User: The target is a bacterial XRE family transcriptional regulator.

Target sequence: MELQDLVAKAYKLRVEKELIELAELRMVKALADAGAKNNQFARGLGIRQSDIPKKIQEANEVEPIRAGFSSGSPYEICQRYYVGELTRAQAIDELVRWEYKPQAKGEEWDPWGMEGGAPEVPGSWDDLDTAETHELIDYDLTLEVSRTRAALRRAAEG

Starting minibinder sequence: DEELVRAIVKQIRRQFGPDVIDRMSEDELAEVARIFIEEVEKKLGLSDKDVSKELKNSLIKELLRQRAPR

In silico complex, binder last:
């Protein structure tokens, strides 16, 4: 196996671990919302009693999976695509249908991020830009999402 | 190069919104390209007019590529 292939497999494993951590935190949230006792957290997830309050706090920060989608954010959709849980067509369909938060507008264009650029907004189009930088998707996928959204908008307007 | 053009497109999209490029006329796209290339020229210290013109033309081409088929 070539080194390049091994590095790619290692990165995929890292992304899979991140998705598993999200799933664990969503289960912590679900257990907490259902009124689970300490022994039920331990039996279900193996969480030490002393860690439960902190884990619940972490779980409250996690975006729930959105109804009708695989994920809680556009970035997570890209992660699921990268690891093979979603096909390209499924990922594009979800990303096209997603209701993005507005990006923050900076004062000036800054392609190197060296001057007062706008802060990133989770759940906005920034998620796709970040996913592309992290190589979860390529530019052509982002382009296809953008063009498909534009085409659907124009068809709806008549 | 392509990498710089794509970075500029991402900044244009951030400034105007991810869907607004499709609604722009060719004149509006050319004006937006001019504005952003002027900013790049300032930050990079570009003084070669042929390089700046090539960069602008590449940016306009990519902005048109962002638009859905008419």
């Amino acid at each position: 196996m070539e080194l390049q292939d091994l590095v790619a497999k290692a990165y995929k494993l890292r992304v899979e671990k991140e998705l598993i951590e999200l799933a664990e935190l969503r289960m912590v949230k679900a257990l907490a919302d259902a009124g689970a006792k300490n022994n039920q957290f331990a039996r279900g997830l193996g969480i030490r009693q002393s860690d439960i309050p902190k884990k619940i706090q972490e779980a409250n920060e996690v975006e729930p999976i959105r109804a009708g989608f695989s994920s809680g954010s556009p970035y997570e959709i890209c992660q699921r695509y990268y690891v093979g849980e979603l096909t390209r067509a499924q990922a594009i369909d979800e990303l096209v249908r997603w209701e993005y938060k507005p990006q923050a507008k900076g004062e000036e264009w800054d392609p190197w991020g060296m001057e007062g650029g706008a802060p990133e907004v989770p759940g906005s189009w920034d998620d796709l830009d970040t996913a592309e930088t992290h190589e979860l998707i390529d530019y052509d996928l982002t382009l296809e999402v953008s063009r498909t959204r534009a085409a659907l908008r124009r068809a709806a307007e008549g | 190069d392509e990498e710089l053009v794509r970075a500029i497109v991402k900044q244009i999209r951030r400034q105007f919104g991810p869907d607004v490029i499709d609604r722009m006329s060719e004149d509006e796209l050319a004006e937006v390209a001019r504005i952003f290339i002027e900013e790049v020229e300032k930050k990079l210290g570009l003084s070669d007019k042929d390089v700046s013109k090539e960069l602008k033309n590449s940016l306009i081409k990519e902005l048109l590529r962002q638009r859905a088929p008419r």

All structures and outcomes here come from computed predictions of the interface, not from measurements.

After changing Q to F at position 66, in helix 4, does the binder bind the target more or less avidly?

Reply: Apparently neither; predicted binding is unchanged. Binder Q66 hydrogen-bonds to target Y139 and rests against L143. The phenyl ring gives up that bond and lies against target Y139, L143 and S146, which seems an even trade here. The starting sequence remains the template, the best design so far, on which each change is made.

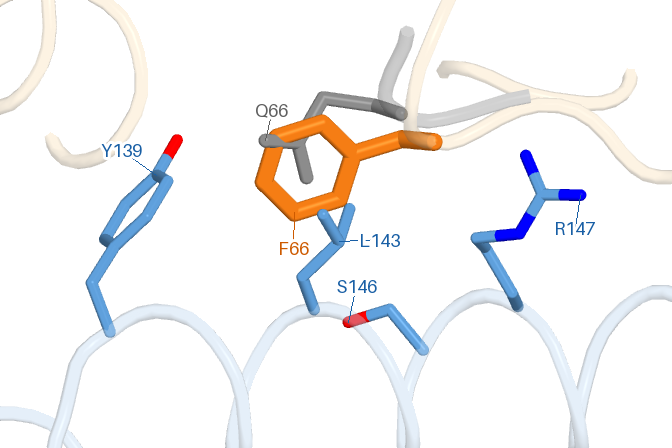
Q to F at position 66 is shown with the old side chain gray, the new one orange, and target Y139, L143, S146 and R147 blue. Each close-up shows one of several predicted models, with close polar atoms joined by dashes; the text goes by what most predictions agree on, which may be fewer bonds.

User: What's the binding verdict on K to N at position 10, in helix 1?

Reply: Unfavorable: much weaker predicted binding, so the template keeps K10. This lysine lies against target D129 and forms a salt bridge with E132. With asparagine, the binder cannot be placed reliably, so its contacts are unknown. A short, neutral side chain is presumably a poor partner for this acidic patch.

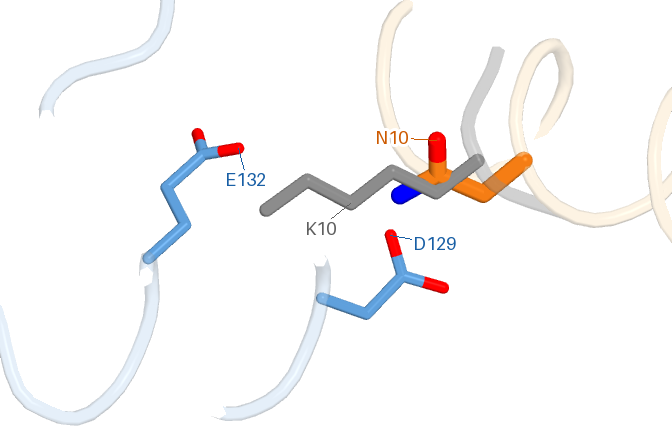
K to N at position 10 is shown with target D129 and E132.

User: With P to I at position 18, in the loop after helix 1, does the design bind more tightly or more loosely than the template?

Reply: More tightly, according to the prediction. Binder P18 touches target W125, while isoleucine reaches both W125 and Y100. Its branched hydrocarbon probably covers these aromatic residues more fully. Elsewhere, binder Q66 gains hydrogen bonds with target S146, and binder R65 loses its salt bridge to target D140. This design becomes the template.

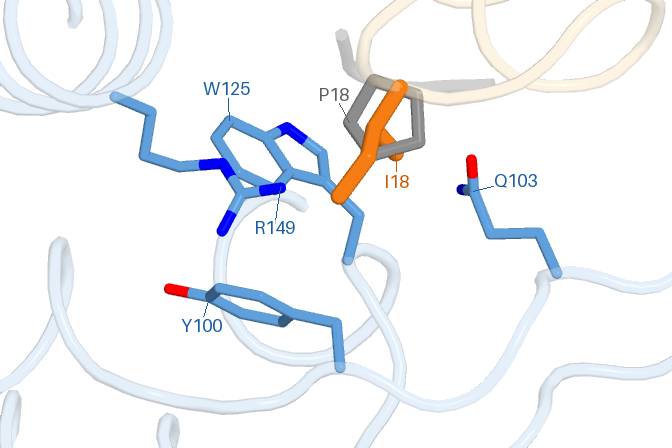
P to I at position 18 is shown with target Y100, Q103, W125 and R149.

User: Does Q to Y at position 11, in helix 1, make the binder stickier?

Reply: No, it is predicted to be about equally sticky. Both side chains lean on target W109. New contacts from binder Q15 to target K105 and from binder I18 to target R149 bring no evident benefit, and Q11 stays.

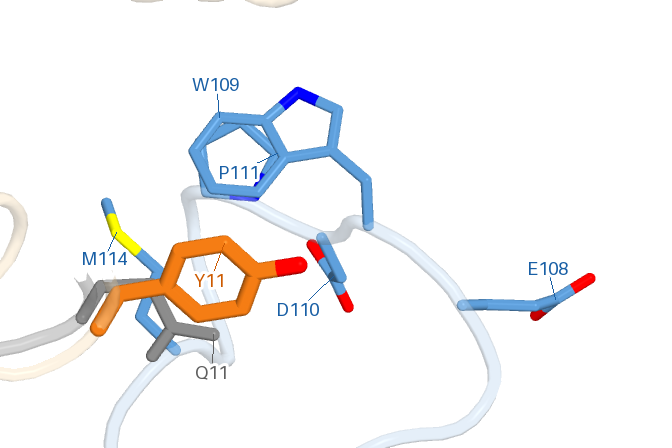
Q to Y at position 11 is shown with target W109, D110 and P111.

User: After R to Q at position 14, also in helix 1, is binding more or less avid?

Reply: Far less avid, the prediction suggests. Binder R14 touches target Q103 and forms a salt bridge with D126. Glutamine keeps the Q103 contact but has no charge to pair with the aspartate, which likely explains the drop. The template keeps R14.

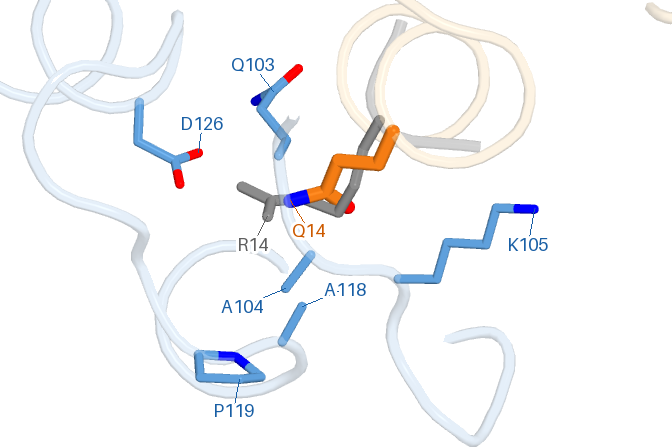
R to Q at position 14 is shown with target Q103, A104, K105 and D126.

User: What's the verdict on E to M at position 62, in helix 4?

Reply: Unfavorable: weaker computed binding. Binder E62 sits against target Y139 and hydrogen-bonds to it, whereas methionine only grazes it. A backbone hydrogen bond between binder Q66 and target S146 also disappears. The tyrosine hydroxyl seems to need a good acceptor here, and E62 stays.

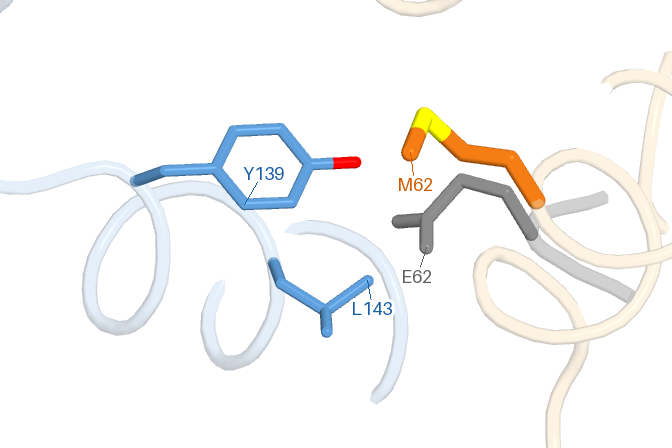
E to M at position 62 is shown with target Y139 and L143.

User: Does E to W at position 39, in helix 3, give tighter or looser binding than the template?

Reply: Neither; the design is expected to bind about as well. Binder E39 has no lasting contact with the target. Tryptophan settles against target W109, D110 and P111 and hydrogen-bonds to the W109 backbone. These additions on a target loop bring no clear gain, and the contacts don't explain why. E39 stays.

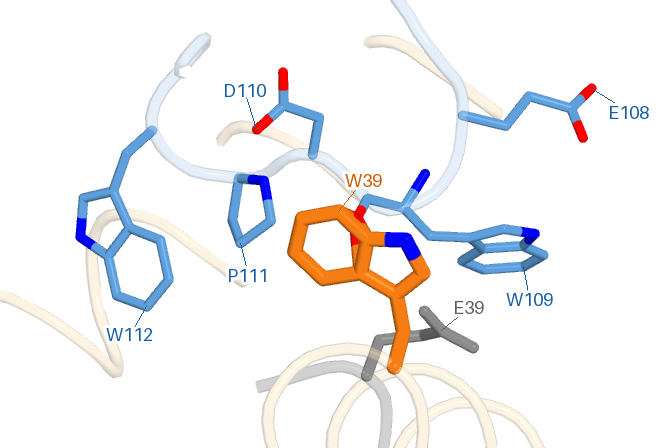
E to W at position 39 is shown with target W109, D110 and P111.

User: Does E to R at position 39 make the binder stickier?

Reply: No, about equally sticky in the prediction. Arginine reaches target W109, which glutamate does not steadily touch. Acidic, aromatic and basic side chains all fare alike, so this position appears to contribute little. The template is unchanged.

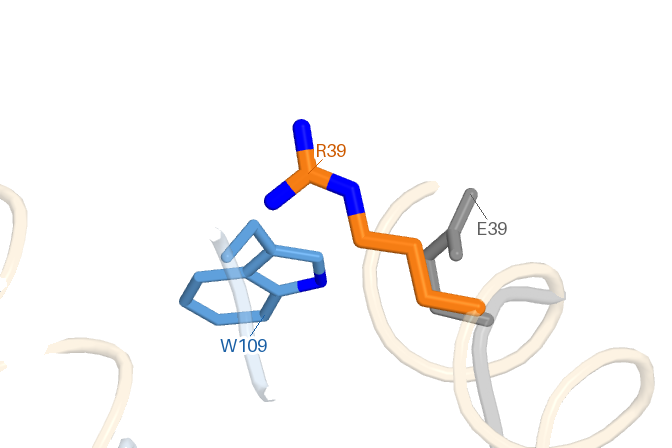
E to R at position 39 is shown with target W109.

User: After A to L at position 7, in helix 1, does the binder bind more or less avidly?

Reply: Apparently neither; modelled binding looks the same. Alanine only brushes target P111, and the larger leucine merely skims P111 and W112. The added bulk seems to find no snug fit, and A7 stays.

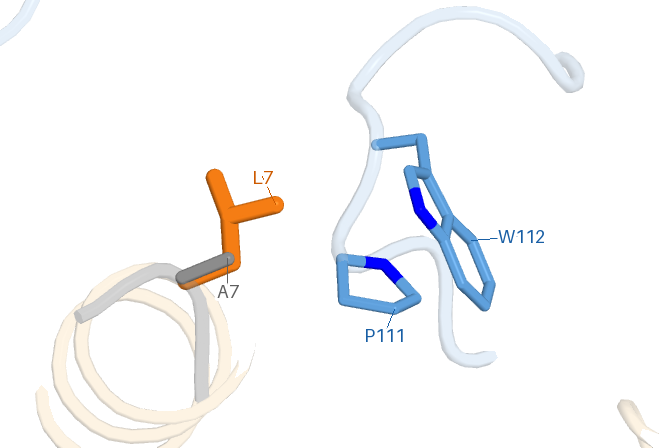
A to L at position 7 is shown with target P111 and W112.

User: What's the binding verdict on D to E at position 19, in helix 2?

Reply: Unfavorable: binding is predicted to weaken. Binder D19 forms salt bridges with target R149 and R153, plus a backbone hydrogen bond with R153. Glutamate still touches and pairs with R153 but loses the other links, and binder D22 loses its salt bridge to target R154. The charge is the same, so the extra length probably fits this arginine cluster poorly. D19 stays.

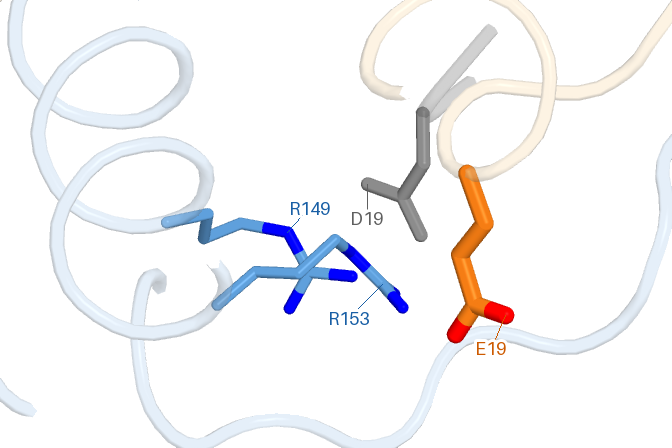
D to E at position 19 is shown with target R149 and R153.

User: With R to V at position 14, does the design bind more tightly or more loosely than the template?

Reply: Far more loosely, as modelled. Valine touches target Q103, as arginine does, and also K105, but the salt bridge to target D126 is gone. Binder D19, R65 and Q66 lose contacts too. Polar glutamine and nonpolar valine both fare badly here, pointing to the charge pair as what matters. R14 stays.

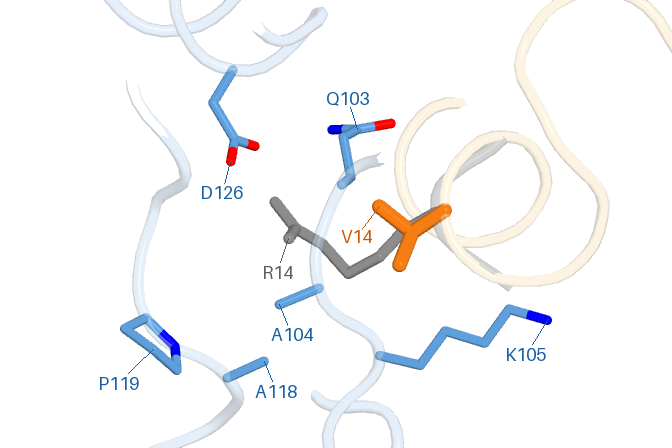
R to V at position 14 is shown with target Q103, K105 and D126.

User: Does Q to K at position 11 make the binder stickier?

Reply: No, its predicted stickiness is about the same. Lysine gives up glutamine's contact with target W109 and finds no stable partner, while binder R14 gains a contact with target A118. Touching W109 from here looks dispensable. The template keeps Q11.

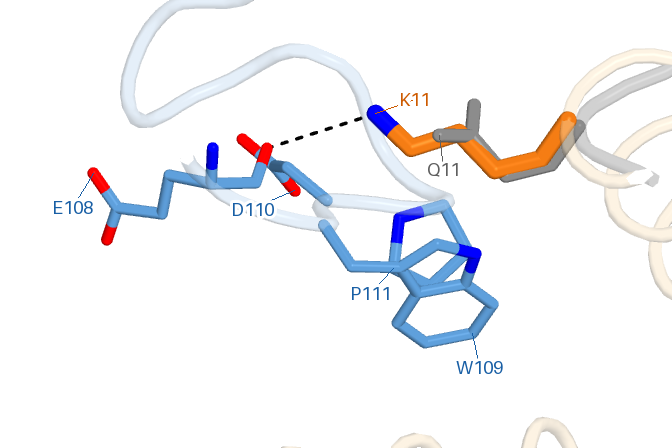
Q to K at position 11 is shown with target E108, W109, D110 and P111.

User: After K to R at position 10, is binding more or less avid?

Reply: Neither, it seems; computed binding holds steady. Arginine rests against target D129, just as lysine does in the current template. Set beside the asparagine result, this suggests that either long, positive side chain suits the acidic patch. K10 stays.

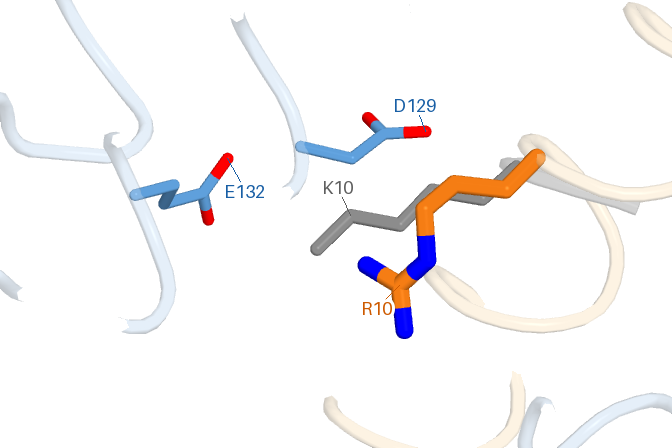
K to R at position 10 is shown with target D129 and E132.

User: What's the verdict on F to L at position 36, in helix 3?

Reply: Indifferent: no real change in predicted binding. In the template, binder F36 makes no consistent target contact. Leucine meets target W109, and binder V40 now meets target W112. Once more, added contact with this loop seems to count for little, and F36 stays.

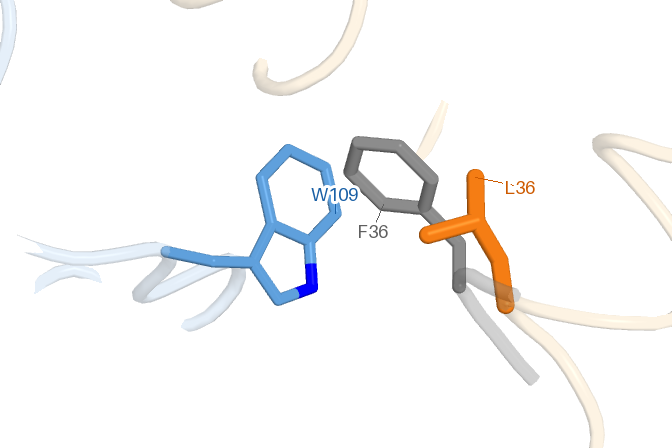
F to L at position 36 is shown with target W109.

User: Does R to K at position 67, in the binder's tail, give tighter or looser binding than the template?

Reply: Neither; it is predicted to bind about as well. Both residues put a positive charge near target R154. Lysine loses the backbone hydrogen bond with target R147, and binder R65 and Q66 also shed contacts, at no apparent cost. R67 stays.

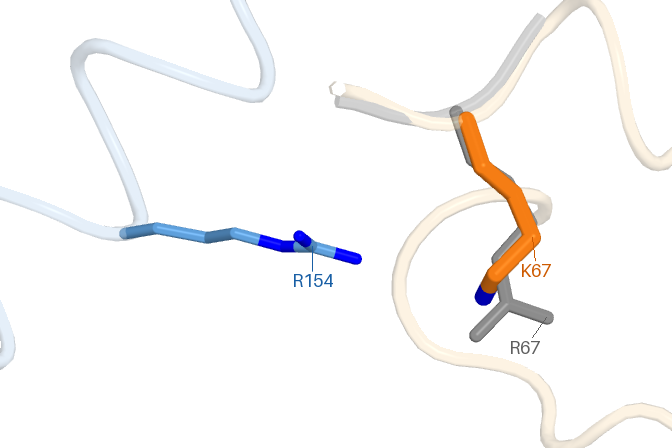
R to K at position 67 is shown with target R154.

User: Does R to D at position 67 make the binder stickier?

Reply: No, less sticky in the prediction. Aspartate replaces the like-charge encounter with target R154 with a salt bridge and a backbone hydrogen bond, but binder D22 loses its own bridge to R154. The backbone bond with target R147 goes too, although lysine loses that harmlessly. The new aspartate may therefore draw R154 away from a more useful partner. The template keeps R67.

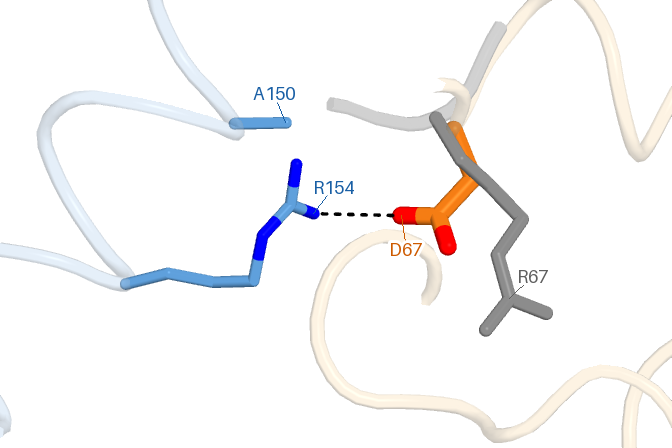
R to D at position 67 is shown with target A150 and R154.

User: After Q to F at position 66, now on the template carrying I18, does the binder bind more or less avidly?

Reply: More avidly, by the prediction. Here binder Q66 hydrogen-bonds to target Y139 and S146 and touches L143. Phenylalanine drops the polar links and lies across the same residues, plausibly suiting the tyrosine ring and leucine. It makes those contacts without benefit when the binder has P18, so the gain seems to depend on I18, for reasons the contacts leave unclear. This design becomes the template.

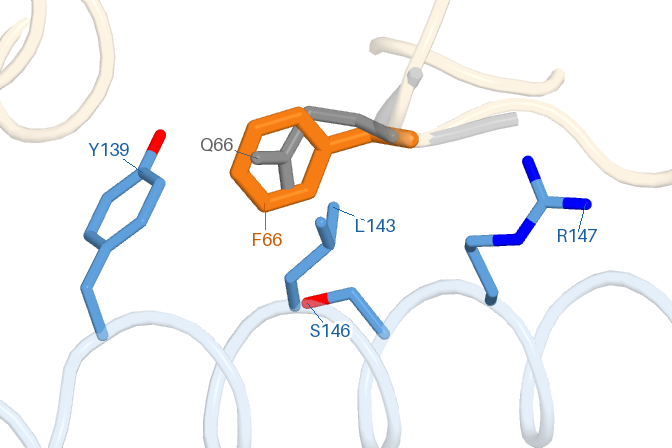
Q to F at position 66 is shown with target Y139, L143, S146 and R147.

User: What's the binding verdict on K to R at position 42, in helix 3?

Reply: Indifferent: no real change is predicted. Neither side chain keeps in contact with the target, and the charge is conserved. K42 stays.

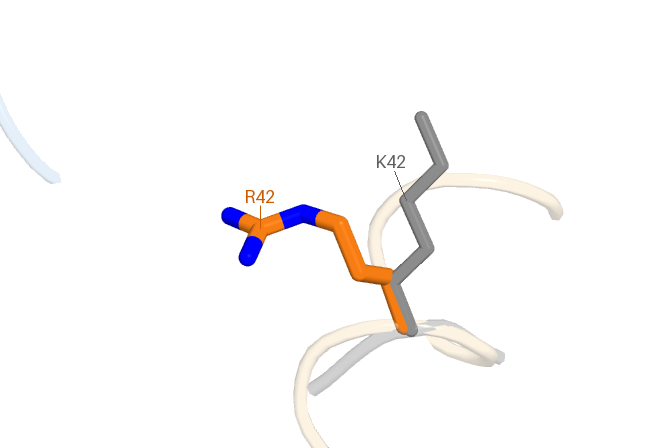
K to R at position 42 is shown, with no target residue near enough to draw.

User: Which design is best overall, and what does this target want from a binder?

Reply: The best design carries P to I at position 18 and Q to F at position 66. It is predicted to bind far better than the starting binder, with a confidently modelled interface.

Final sequence: DEELVRAIVKQIRRQFGIDVIDRMSEDELAEVARIFIEEVEKKLGLSDKDVSKELKNSLIKELLRFRAPR

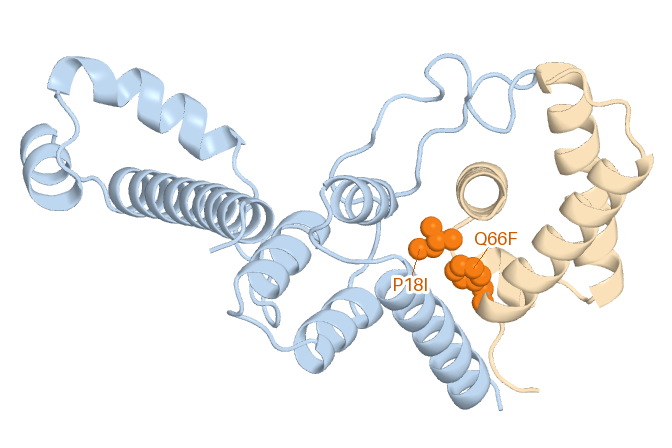
The whole final complex is shown with the target pale blue, the binder pale orange, and the changed binder side chains I18 and F66 as orange spheres.

The predictions favor well-placed charges supported by hydrophobic contacts. On helix 1, they favor binder R14 against target D126, and lysine or arginine at position 10 near target D129 and E132. The neutral replacements tried at these positions cause the largest predicted losses. On helix 2, they favor the short, acidic D19, which together with binder D22 engages target R149, R153 and R154. Binder E62 supplies a hydrogen-bond acceptor for target Y139.

Hydrophobic side chains are favored at binder position 18, where isoleucine meets target Y100 and W125, and, with I18 present, at position 66, where phenylalanine covers target Y139, L143 and S146.

The predictions argue against removing the positive charge at binder position 10 or 14, lengthening D19, replacing E62 with methionine, or placing an aspartate at position 67, where it may compete with D22. The changes at binder positions 7, 11, 36 and 39, facing the target loop around W109, make little difference, so added contact alone is no reason to expect tighter binding.